User: An aspartate sits where a strand runs into a loop on this target, a peptide deformylase from the Parcubacteria group, and a nanobody is modelled against it.

The target sequence is: MNIVKYPSPILKKKAKNIKEITKEHVQRIPEMIRTMDANEGIGLAAPQVGISERMIIVKDGEQNLAFFNPRILKKGKAQETEEEGCLSLPGLFTKLRRASQVEVVAQDAKGKPVYVTAKGLSARILQHEIDHLEGKLIINRVSPIARLKLRKQLKAIAKTGSYGHKPPATPQSSS

The starting nanobody is: EVQLVESGGGVVQPGGSLRLSCVASRIISSSSTRAWYRQTPGNQRDWLATITGRGITQYADSVKGRFTVSRDNAKNTVYLQMNSLRPEDTALYYCRDVSYDYWGQGTLVTVSS

Co-folded model of the target and the binder:
């Protein structure tokens, strides 16, 4: 699959709820994982591969988790500020405050409810990927002033498909 | 070659609590994903809870709010804290290493008056 880039309209849309998880939805799991891994991501939402449905992948070390129709039930009060990038905004990184713990309800591949608790990086990834399902990018969560500072990067991405810095010493991905 | 050993099962009254343990041999990675299942006679094993290497926990609807999975990586052990037990929780409880699909022998939990 190919990563959809800013400013594609699908990235601004609310993804559709999946009424019935079919064999075809389940077969997308390995395809999305391969797409995420090929781009060195640690999370991926279906809108980022051109599918406007509520489906996400989260990497946890060597293992990948798939969630259908995920919804945040509760955010912890404690927050952390960390740098985030996005596969749909290549080369753009910005600092964001997010809850350090979340509780999520989702469905597994069989359509059964699962209740998820995550902390730290995992909580950040879940919030990031669920934002994609709400049509929100990391640039929608920065201040208007911070957004202005990102204008050149956003123009470059819109024009050429990436913001090309001369080489980052170490890649950082947190899709 | 790799052993998972469950313990902590027993007989408890409705509304009671039990804590199950699953100890893995030193060969199993202490950061592997572990899961708890249960089985009643004549039925398939039912998934209950999972804990990942980074500590993401997942629960089936039937046990959320009553059961809590946790881990102690220094002891290569995962736990299932079971609260507010009901007669329908009576089952053989299994620990699983998800990465290599290893299973323990099970520990019996009986909830009865």
């Amino acid at each position: 699959m190919n990563i959809v880039k800013y400013p594609s309209p699908i990235l601004k849309k609310k993804a559709k709820n999946i009424k019935e998880i079919t064999k075809e939805h389940v077969q997308r799991i390995p395809e999305m994982i391969r797409t995420m891994d090929a781009n060195e991501g640690i999370g991926l939402a279906a809108p980022q591969v051109g599918i406007s449905e509520r489906m996400i992948i989260v990497k946890d070390g060597e293992q990948n988790l798939a969630f259908f129709n995920p919804r945040i039930l509760k955010k912890g009060k404690a927050q952390e500020t960390e740098e985030e990038g996005c596969l749909s905004l290549p080369g753009l990184f910005t600092k964001l405050r997010r809850a350090s713990q979340v509780e999520v309800v989702a469905q597994d591949a069989k359509g059964k409810p699962v209740y998820v608790t995550a902390k730290g990086l995992s909580a950040r990834i879940l919030q990031h990927e669920i934002d994609h399902l709400e049509g929100k990018l990391i640039i929608n969560r920065v201040s208007p002033i911070a957004r202005l500072k990102l204008r050149k990067q956003l123009k470059a991405i819109a024009k050429t498909g990436s913001y090309g810095h001369k080489p980052p010493a170490t890649p950082q991905s947190s899709s | 070659e790799v052993q998972l050993v469950e313990s902590g099962g027993g007989v408890v009254q409705p509304g009671g609590s039990l804590r199950l343990s699953c100890v893995a041999s030193r060969i199993i990675s202490s950061s592997s994903t572990r899961a708890w299942y249960r089985q009643t006679p004549g039925n398939q094993r039912d998934w209950l809870a999972t804990i990942t290497g980074r500590g993401i926990t997942q629960y089936a609807d039937s046990v959320k709010g009553r059961f809590t999975v946790s881990r102690d990586n220094a002891k290569n052990t995962v736990y299932l804290q079971m609260n507010s037990l009901r007669p329908e929780d009576t089952a053989l409880y299994y620990c699983r290493d998800v990465s290599y699909d290893y299973w323990g022998q099970g520990t019996l939990v009986t909830v009865s008056s």

How should I read the rounds?

Expert: Structures and outcomes all come from prediction, and no assay stands behind them. Each round is compared with the reference, the best design so far. Mutated residues are the binder's and their partners the target's, including that aspartate, Asp60. Numbering is sequential along each chain, not an antibody scheme.

User: The first round is p.Thr33His/p.Ile56Ser. In CDR1, Thr33 hydrogen-bonds to Gln63; in CDR2, Ile56 rests against Asp60, Leu65 and Ser122. What affinity change is expected?

Expert: A large decrease, with no reliable pose. Serine may give up useful nonpolar contact, or histidine may crowd Gln63.

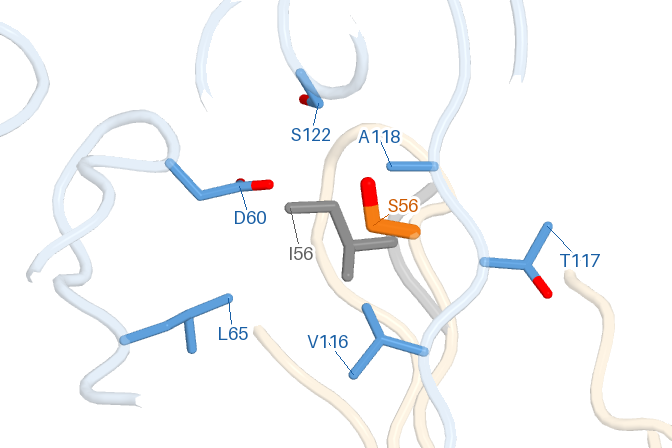
p.Ile56Ser overlaid on the reference pose near Asp60, Leu65 and Ser122, with the old side chain gray, the new orange and target residues blue. The close-ups each come from a single predicted structure, whose polar contacts are dashed; some don't hold up in repeat predictions, and the text doesn't count them.

User: Next is p.Thr52Ser/p.Gly55Val/p.Tyr59Arg, all in CDR2. Thr52 hydrogen-bonds to Asp60 and touches Leu65, Gly55 grazes Thr117, and Tyr59 pairs backbones with Tyr115. Briefly, what is the expected effect?

Expert: Much weaker binding is expected, and the binder's placement becomes uncertain. Losing threonine's methyl or glycine's flexibility could unsettle the loop.

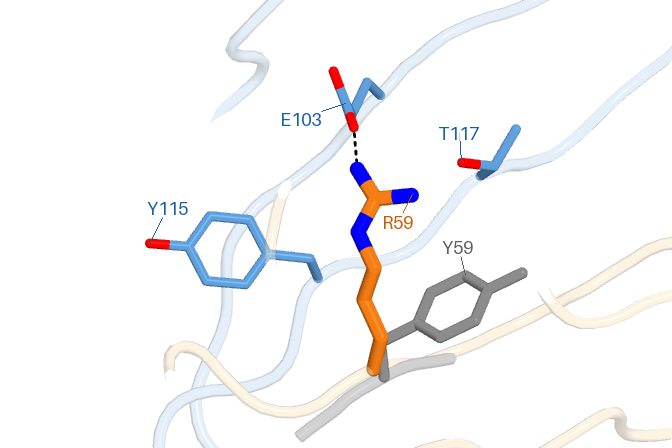
p.Tyr59Arg with the target's Glu103, Tyr115 and Thr117.

User: Does p.Thr52Asp/p.Thr57Gln improve complementarity? Thr52 bonds to Asp60, and Thr57 makes a backbone hydrogen bond with Thr117.

Expert: No, predicted binding worsens sharply, without a dependable pose. A carboxylate beside Asp60 would probably be repelled, though glutamine may contribute too.

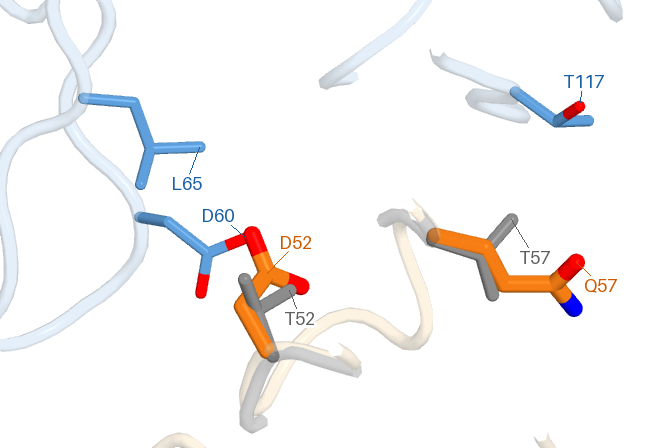
p.Thr52Asp/p.Thr57Gln overlaid on the reference pose near Asp60, Leu65 and Thr117.

User: Gly53 brushes Asp60, and Ile56 lies against Asp60, Leu65 and Ser122. True or false: p.Gly53Leu/p.Ile56Tyr changes binding very little.

Expert: False; modelled binding deteriorates greatly, and no convincing complex emerges. Both mutations add bulk where room may be scarce.

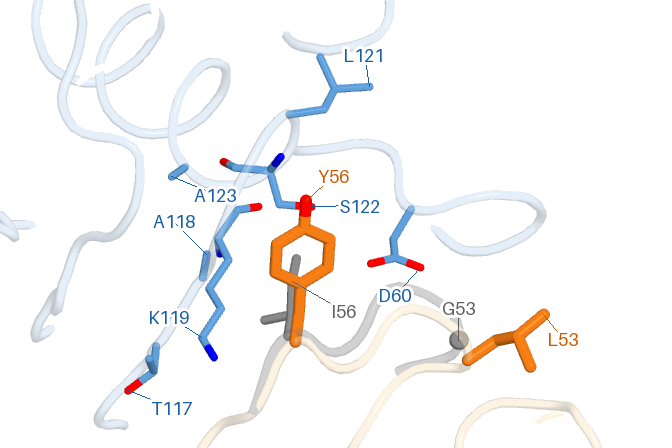
p.Gly53Leu/p.Ile56Tyr overlaid on the reference pose near Asp60, Thr117 and Ser122.

User: Thr52 and Gly53 both meet Asp60, the first through a hydrogen bond. Identify the impact of p.Thr52Ser/p.Gly53Ser.

Expert: Predicted binding strength falls steeply, and the pose is unreliable. Serine keeps the hydroxyl at 52, so the missing methyl or the new side chain at 53 may be responsible.

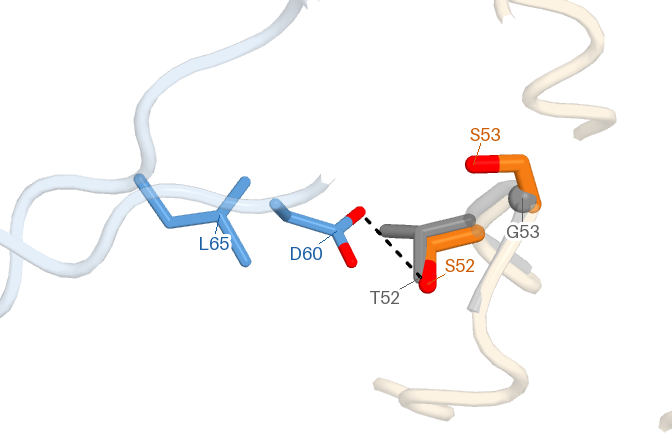
p.Thr52Ser/p.Gly53Ser with Asp60 and Leu65.

User: Thr33 bonds to Gln63, Arg54 lies against Asp60 and bonds to it through the backbone, and Thr57 pairs with Thr117. What affinity change is expected for p.Thr33Ser/p.Arg54Ser/p.Thr57Ser?

Expert: A large increase, making this the reference. Ser33 and Ser57 preserve the old hydrogen bonds. Ser54 keeps the backbone bond and adds hydrogen bonds to Asp60 and Ser122. A short polar side chain may settle here more easily than a long, flexible arginine, but no mutation can be credited alone.

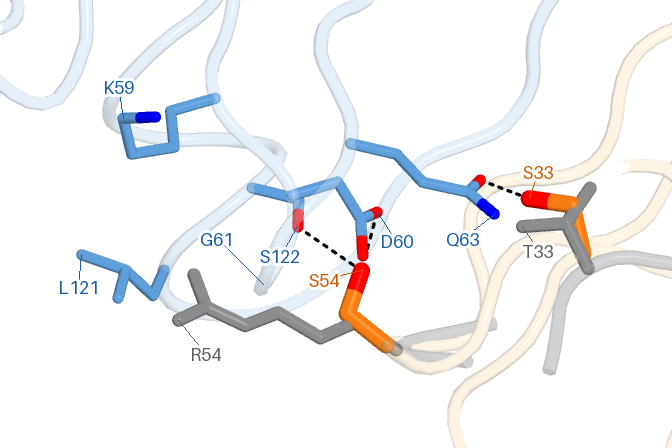
p.Thr33Ser/p.Arg54Ser with Asp60, Gln63 and Ser122.

User: Thr52 still bonds to Asp60, while Ile56 now touches Leu65 and Ser122. In short, what should p.Thr52Val/p.Ile56Val do?

Expert: It is expected to diminish binding greatly, leaving no trustworthy pose. Valine has threonine's shape but no hydroxyl for Asp60, and at 56 it offers less surface than isoleucine. Either could matter.

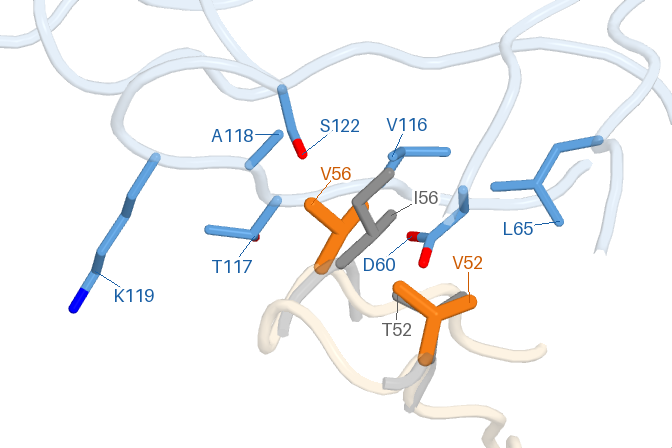
p.Thr52Val/p.Ile56Val overlaid on the reference pose near Asp60, Leu65 and Ser122.

User: Does p.Ser32Gln/p.Thr52Lys/p.Ile56Leu improve the fit? Ser32 has no stable partner, Thr52 meets Asp60 and Leu65, and Ile56 meets Leu65 and Ser122.

Expert: No, computed binding is far worse, and the placement is doubtful. Lysine complements Asp60 in charge but may be too long, while leucine branches differently from isoleucine.

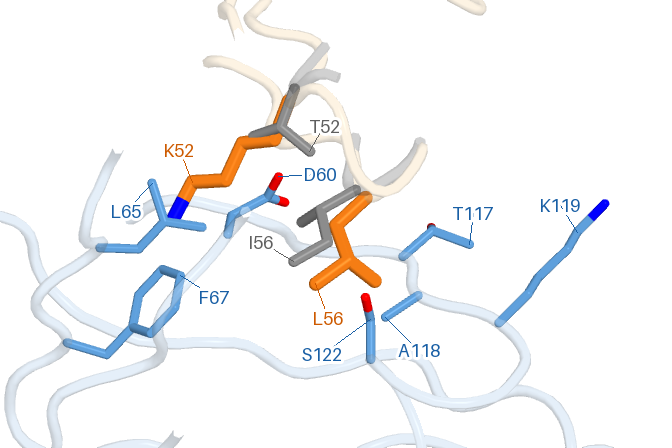
p.Thr52Lys/p.Ile56Leu overlaid on the reference pose near Asp60, Leu65 and Ser122.

User: Ser54 bonds to Asp60 and Ser122, and Ser57 pairs with Thr117. True or false: p.Ser54His/p.Ser57His changes binding very little.

Expert: False; predicted binding improves greatly, and this becomes the reference. His54 keeps the backbone bond to Asp60, lies against Asp60 and Gly61, and bonds to Gly61's backbone. His57 retains the Thr117 pairing.

Elsewhere, the binder's Gly53 gains a backbone bond to Asp60, and its Ser31 and Ser99 reach Glu62. Its Ser33 loses the Gln63 bond, Ile56 leaves Leu65, and Gln58 leaves Val116. A ring that both packs and hydrogen-bonds plausibly draws the binder toward the target's loop, though the two histidines are not separated.

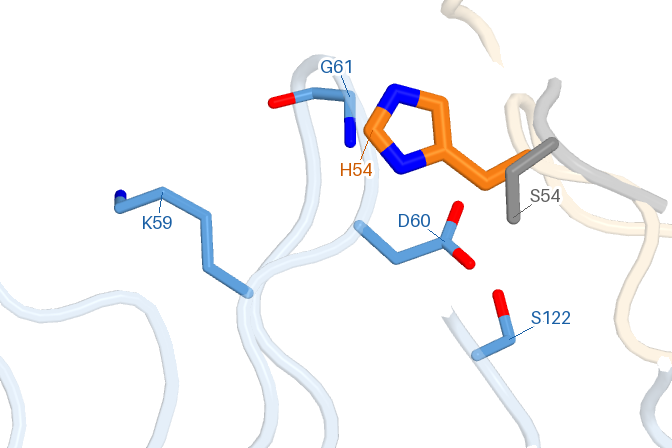
p.Ser54His with Asp60, Gly61 and Ser122.

User: Ser31 touches Gly61 and pairs backbones with Glu62, His54 holds Asp60 and Gly61, and Ile56 touches Ser122. What is the impact of p.Ser31Gly/p.His54Ser/p.Ile56Leu?

Expert: Modelled binding strength drops sharply, with no credible pose. Serine at 54 suits the previous reference, so the lost pose more likely involves a looser CDR1 or leucine's shape.

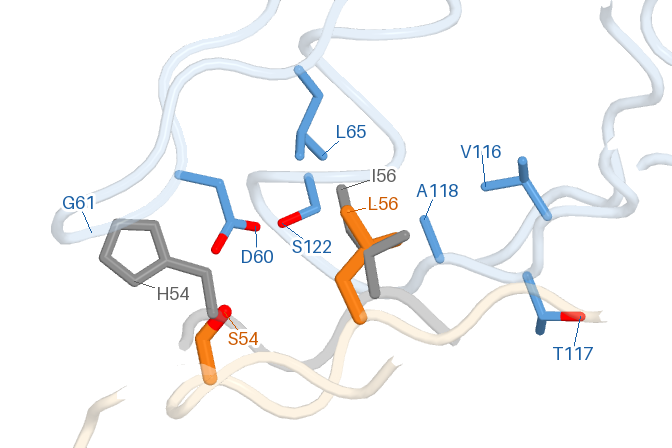
p.His54Ser/p.Ile56Leu overlaid on the reference pose near Asp60, Gly61 and Ser122.

User: Thr52 bonds to Asp60, while His57 and Tyr59 pair with the backbones of Thr117 and Tyr115. What affinity change is expected for p.Thr52Tyr/p.His57Thr/p.Tyr59Ser?

Expert: A large decrease. Tyr52 touches Asp60, Gln63 and Leu65 but lacks the Asp60 hydrogen bond. Both backbone pairings survive, Thr57 adds a bond to Thr117, and Ile56 gains contact with Asp60, while the binder's Gln58 leaves Val114. The added contacts apparently cannot replace a small, well-placed hydroxyl, although the other mutations may share the cost.

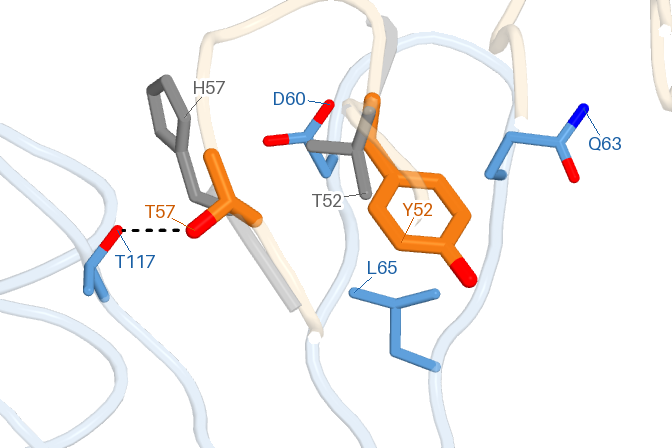
p.Thr52Tyr/p.His57Thr with Asp60, Gln63, Leu65 and Thr117.

User: Ser33 now only skims Gln63, and Ser99 in CDR3 hydrogen-bonds to Glu62 and Gln63. Briefly, what is expected of p.Ser33Met/p.Ser99Ala?

Expert: Greatly diminished binding, with an uncertain pose. Alanine removes the hydroxyl suited to those polar partners, and methionine may be too large beside Gln63.

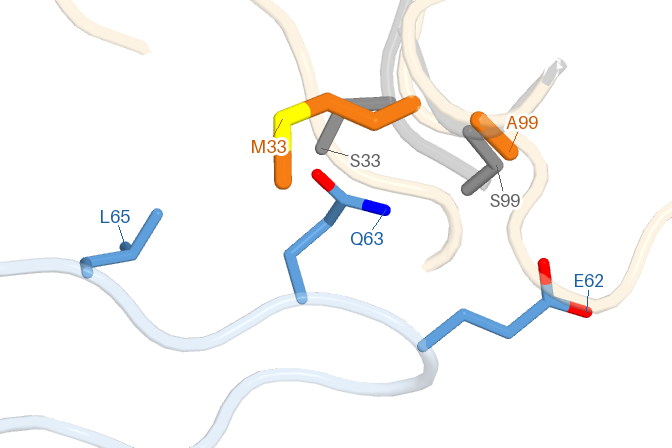
p.Ser33Met/p.Ser99Ala overlaid on the reference pose near Glu62, Gln63 and Leu65.

User: Does p.Tyr59Gln/p.Ser99Lys/p.Tyr100Val improve complementarity? Tyr59 pairs with Tyr115, Ser99 bonds to Glu62 and Gln63, and Tyr100 grazes Glu62.

Expert: No, predicted binding worsens greatly. Gln59 keeps the pairing, Lys99 trades serine's bonds for a salt bridge with Glu62, and Val100 has no lasting contact. The binder gains contacts with Gln63 and Asp60, but loses Gly53's bond to Asp60, Ser31's packing on Glu62 and His54's on Gly61. An exposed salt bridge may be poor compensation for that close fit.

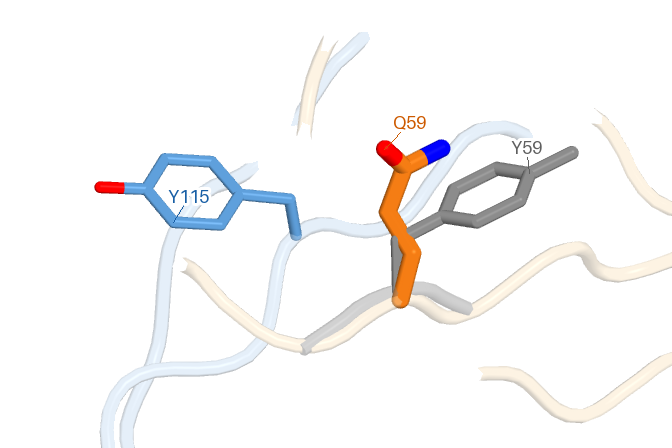
p.Tyr59Gln with the target's Tyr115.

User: Ser31 sits against Gly61 and Glu62, and Ser32 lightly touches Glu62. True or false: p.Ser31Leu/p.Ser32Gly changes binding very little.

Expert: False; computed binding deteriorates severely, and no pose is dependable. Leucine may crowd the target's loop, or glycine may loosen CDR1.

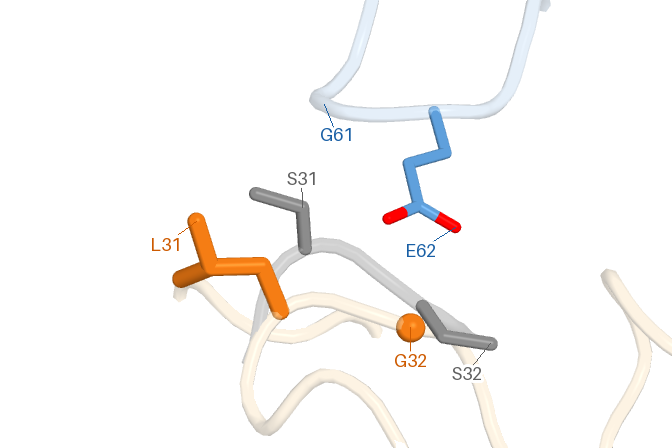
p.Ser31Leu/p.Ser32Gly overlaid on the reference pose near Gly61 and Glu62.

User: Ser29 bonds to Glu62, Gly53's backbone to Asp60, and His57's to Thr117. Identify the impact of p.Ser29His/p.Gly53Arg/p.His57Thr.

Expert: Predicted binding strength decreases greatly. His29 has no steady partner and Arg53 hardly reaches Asp60, though Thr57 keeps its pairing and adds a bond to Thr117. New contacts form with Gln63 and Asp60, but His54 releases Gly61 and Ser31 stops packing on Glu62. The larger side chains perhaps push the binder off that loop.

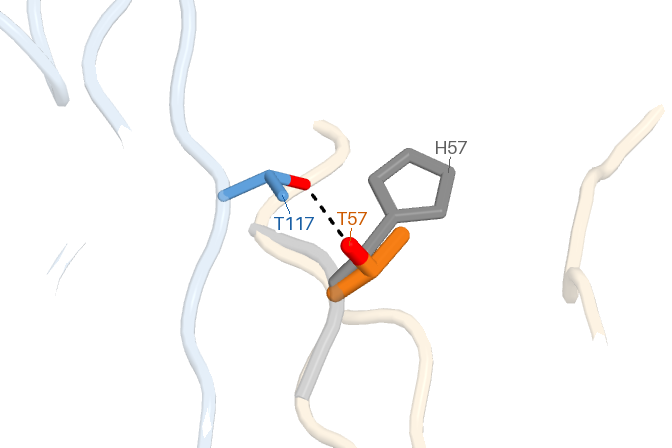
p.His57Thr with Thr117.

User: Ile56 touches Ser122, and Tyr59 pairs with Tyr115. What affinity change is expected for p.Ile56Gln/p.Tyr59Lys?

Expert: A large decrease, without a reliable pose. These few contacts do not explain so large a loss; both side chains may help shape CDR2.

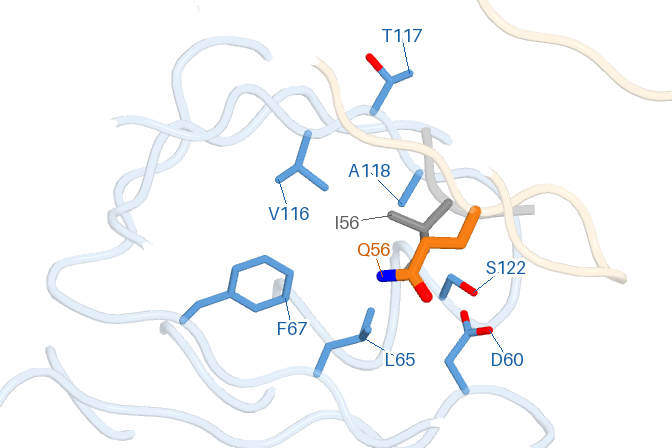
p.Ile56Gln overlaid on the reference pose near Asp60, Leu65 and Ser122.

User: Which design is best overall?

Expert: The one carrying p.Thr33Ser/p.Arg54His/p.Thr57His. It is predicted to bind far better than the start, with a confidently modelled interface.

Its sequence is: EVQLVESGGGVVQPGGSLRLSCVASRIISSSSSRAWYRQTPGNQRDWLATITGHGIHQYADSVKGRFTVSRDNAKNTVYLQMNSLRPEDTALYYCRDVSYDYWGQGTLVTVSS

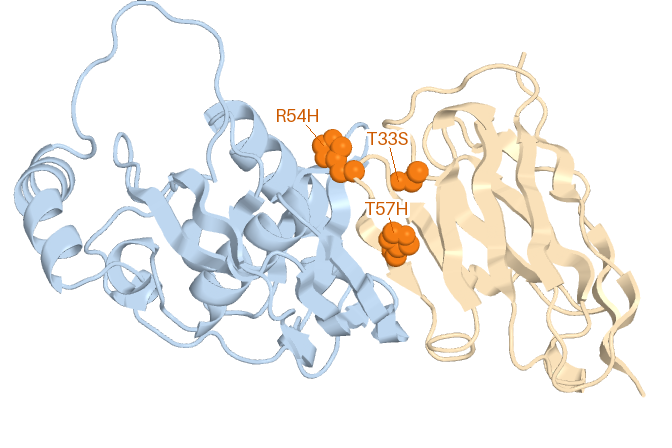
The whole final complex, target pale blue and binder pale orange, with side chains that differ from the start as orange spheres.

User: What does this target want from a binder?

Expert: The predictions favor a close polar fit around the target's Asp60 to Gln63. On the binder, that means threonine at 52 for its hydroxyl and methyl, glycine at 53 for close approach, and histidine at 54 to pack and hydrogen-bond. Serines at 29, 31 and 99 engage Glu62, and Val98 rests on Gln63.

The binder's His57 and Tyr59 pair backbones with the target's Thr117 and Tyr115, bonds that survive several side-chain changes. Its Trp47 and Gln58 cover the target's Val114, its Asp61 and Lys64 meet Tyr115, and its Ile56 touches Ser122.

The predictions disfavor replacing Thr52, Gly53, Ile56 or Tyr59, adding bulk at 29, 31 or 33, and removing the hydroxyl at 99, even for a complementary charge. Every round combines mutations, so these individual preferences remain inferences.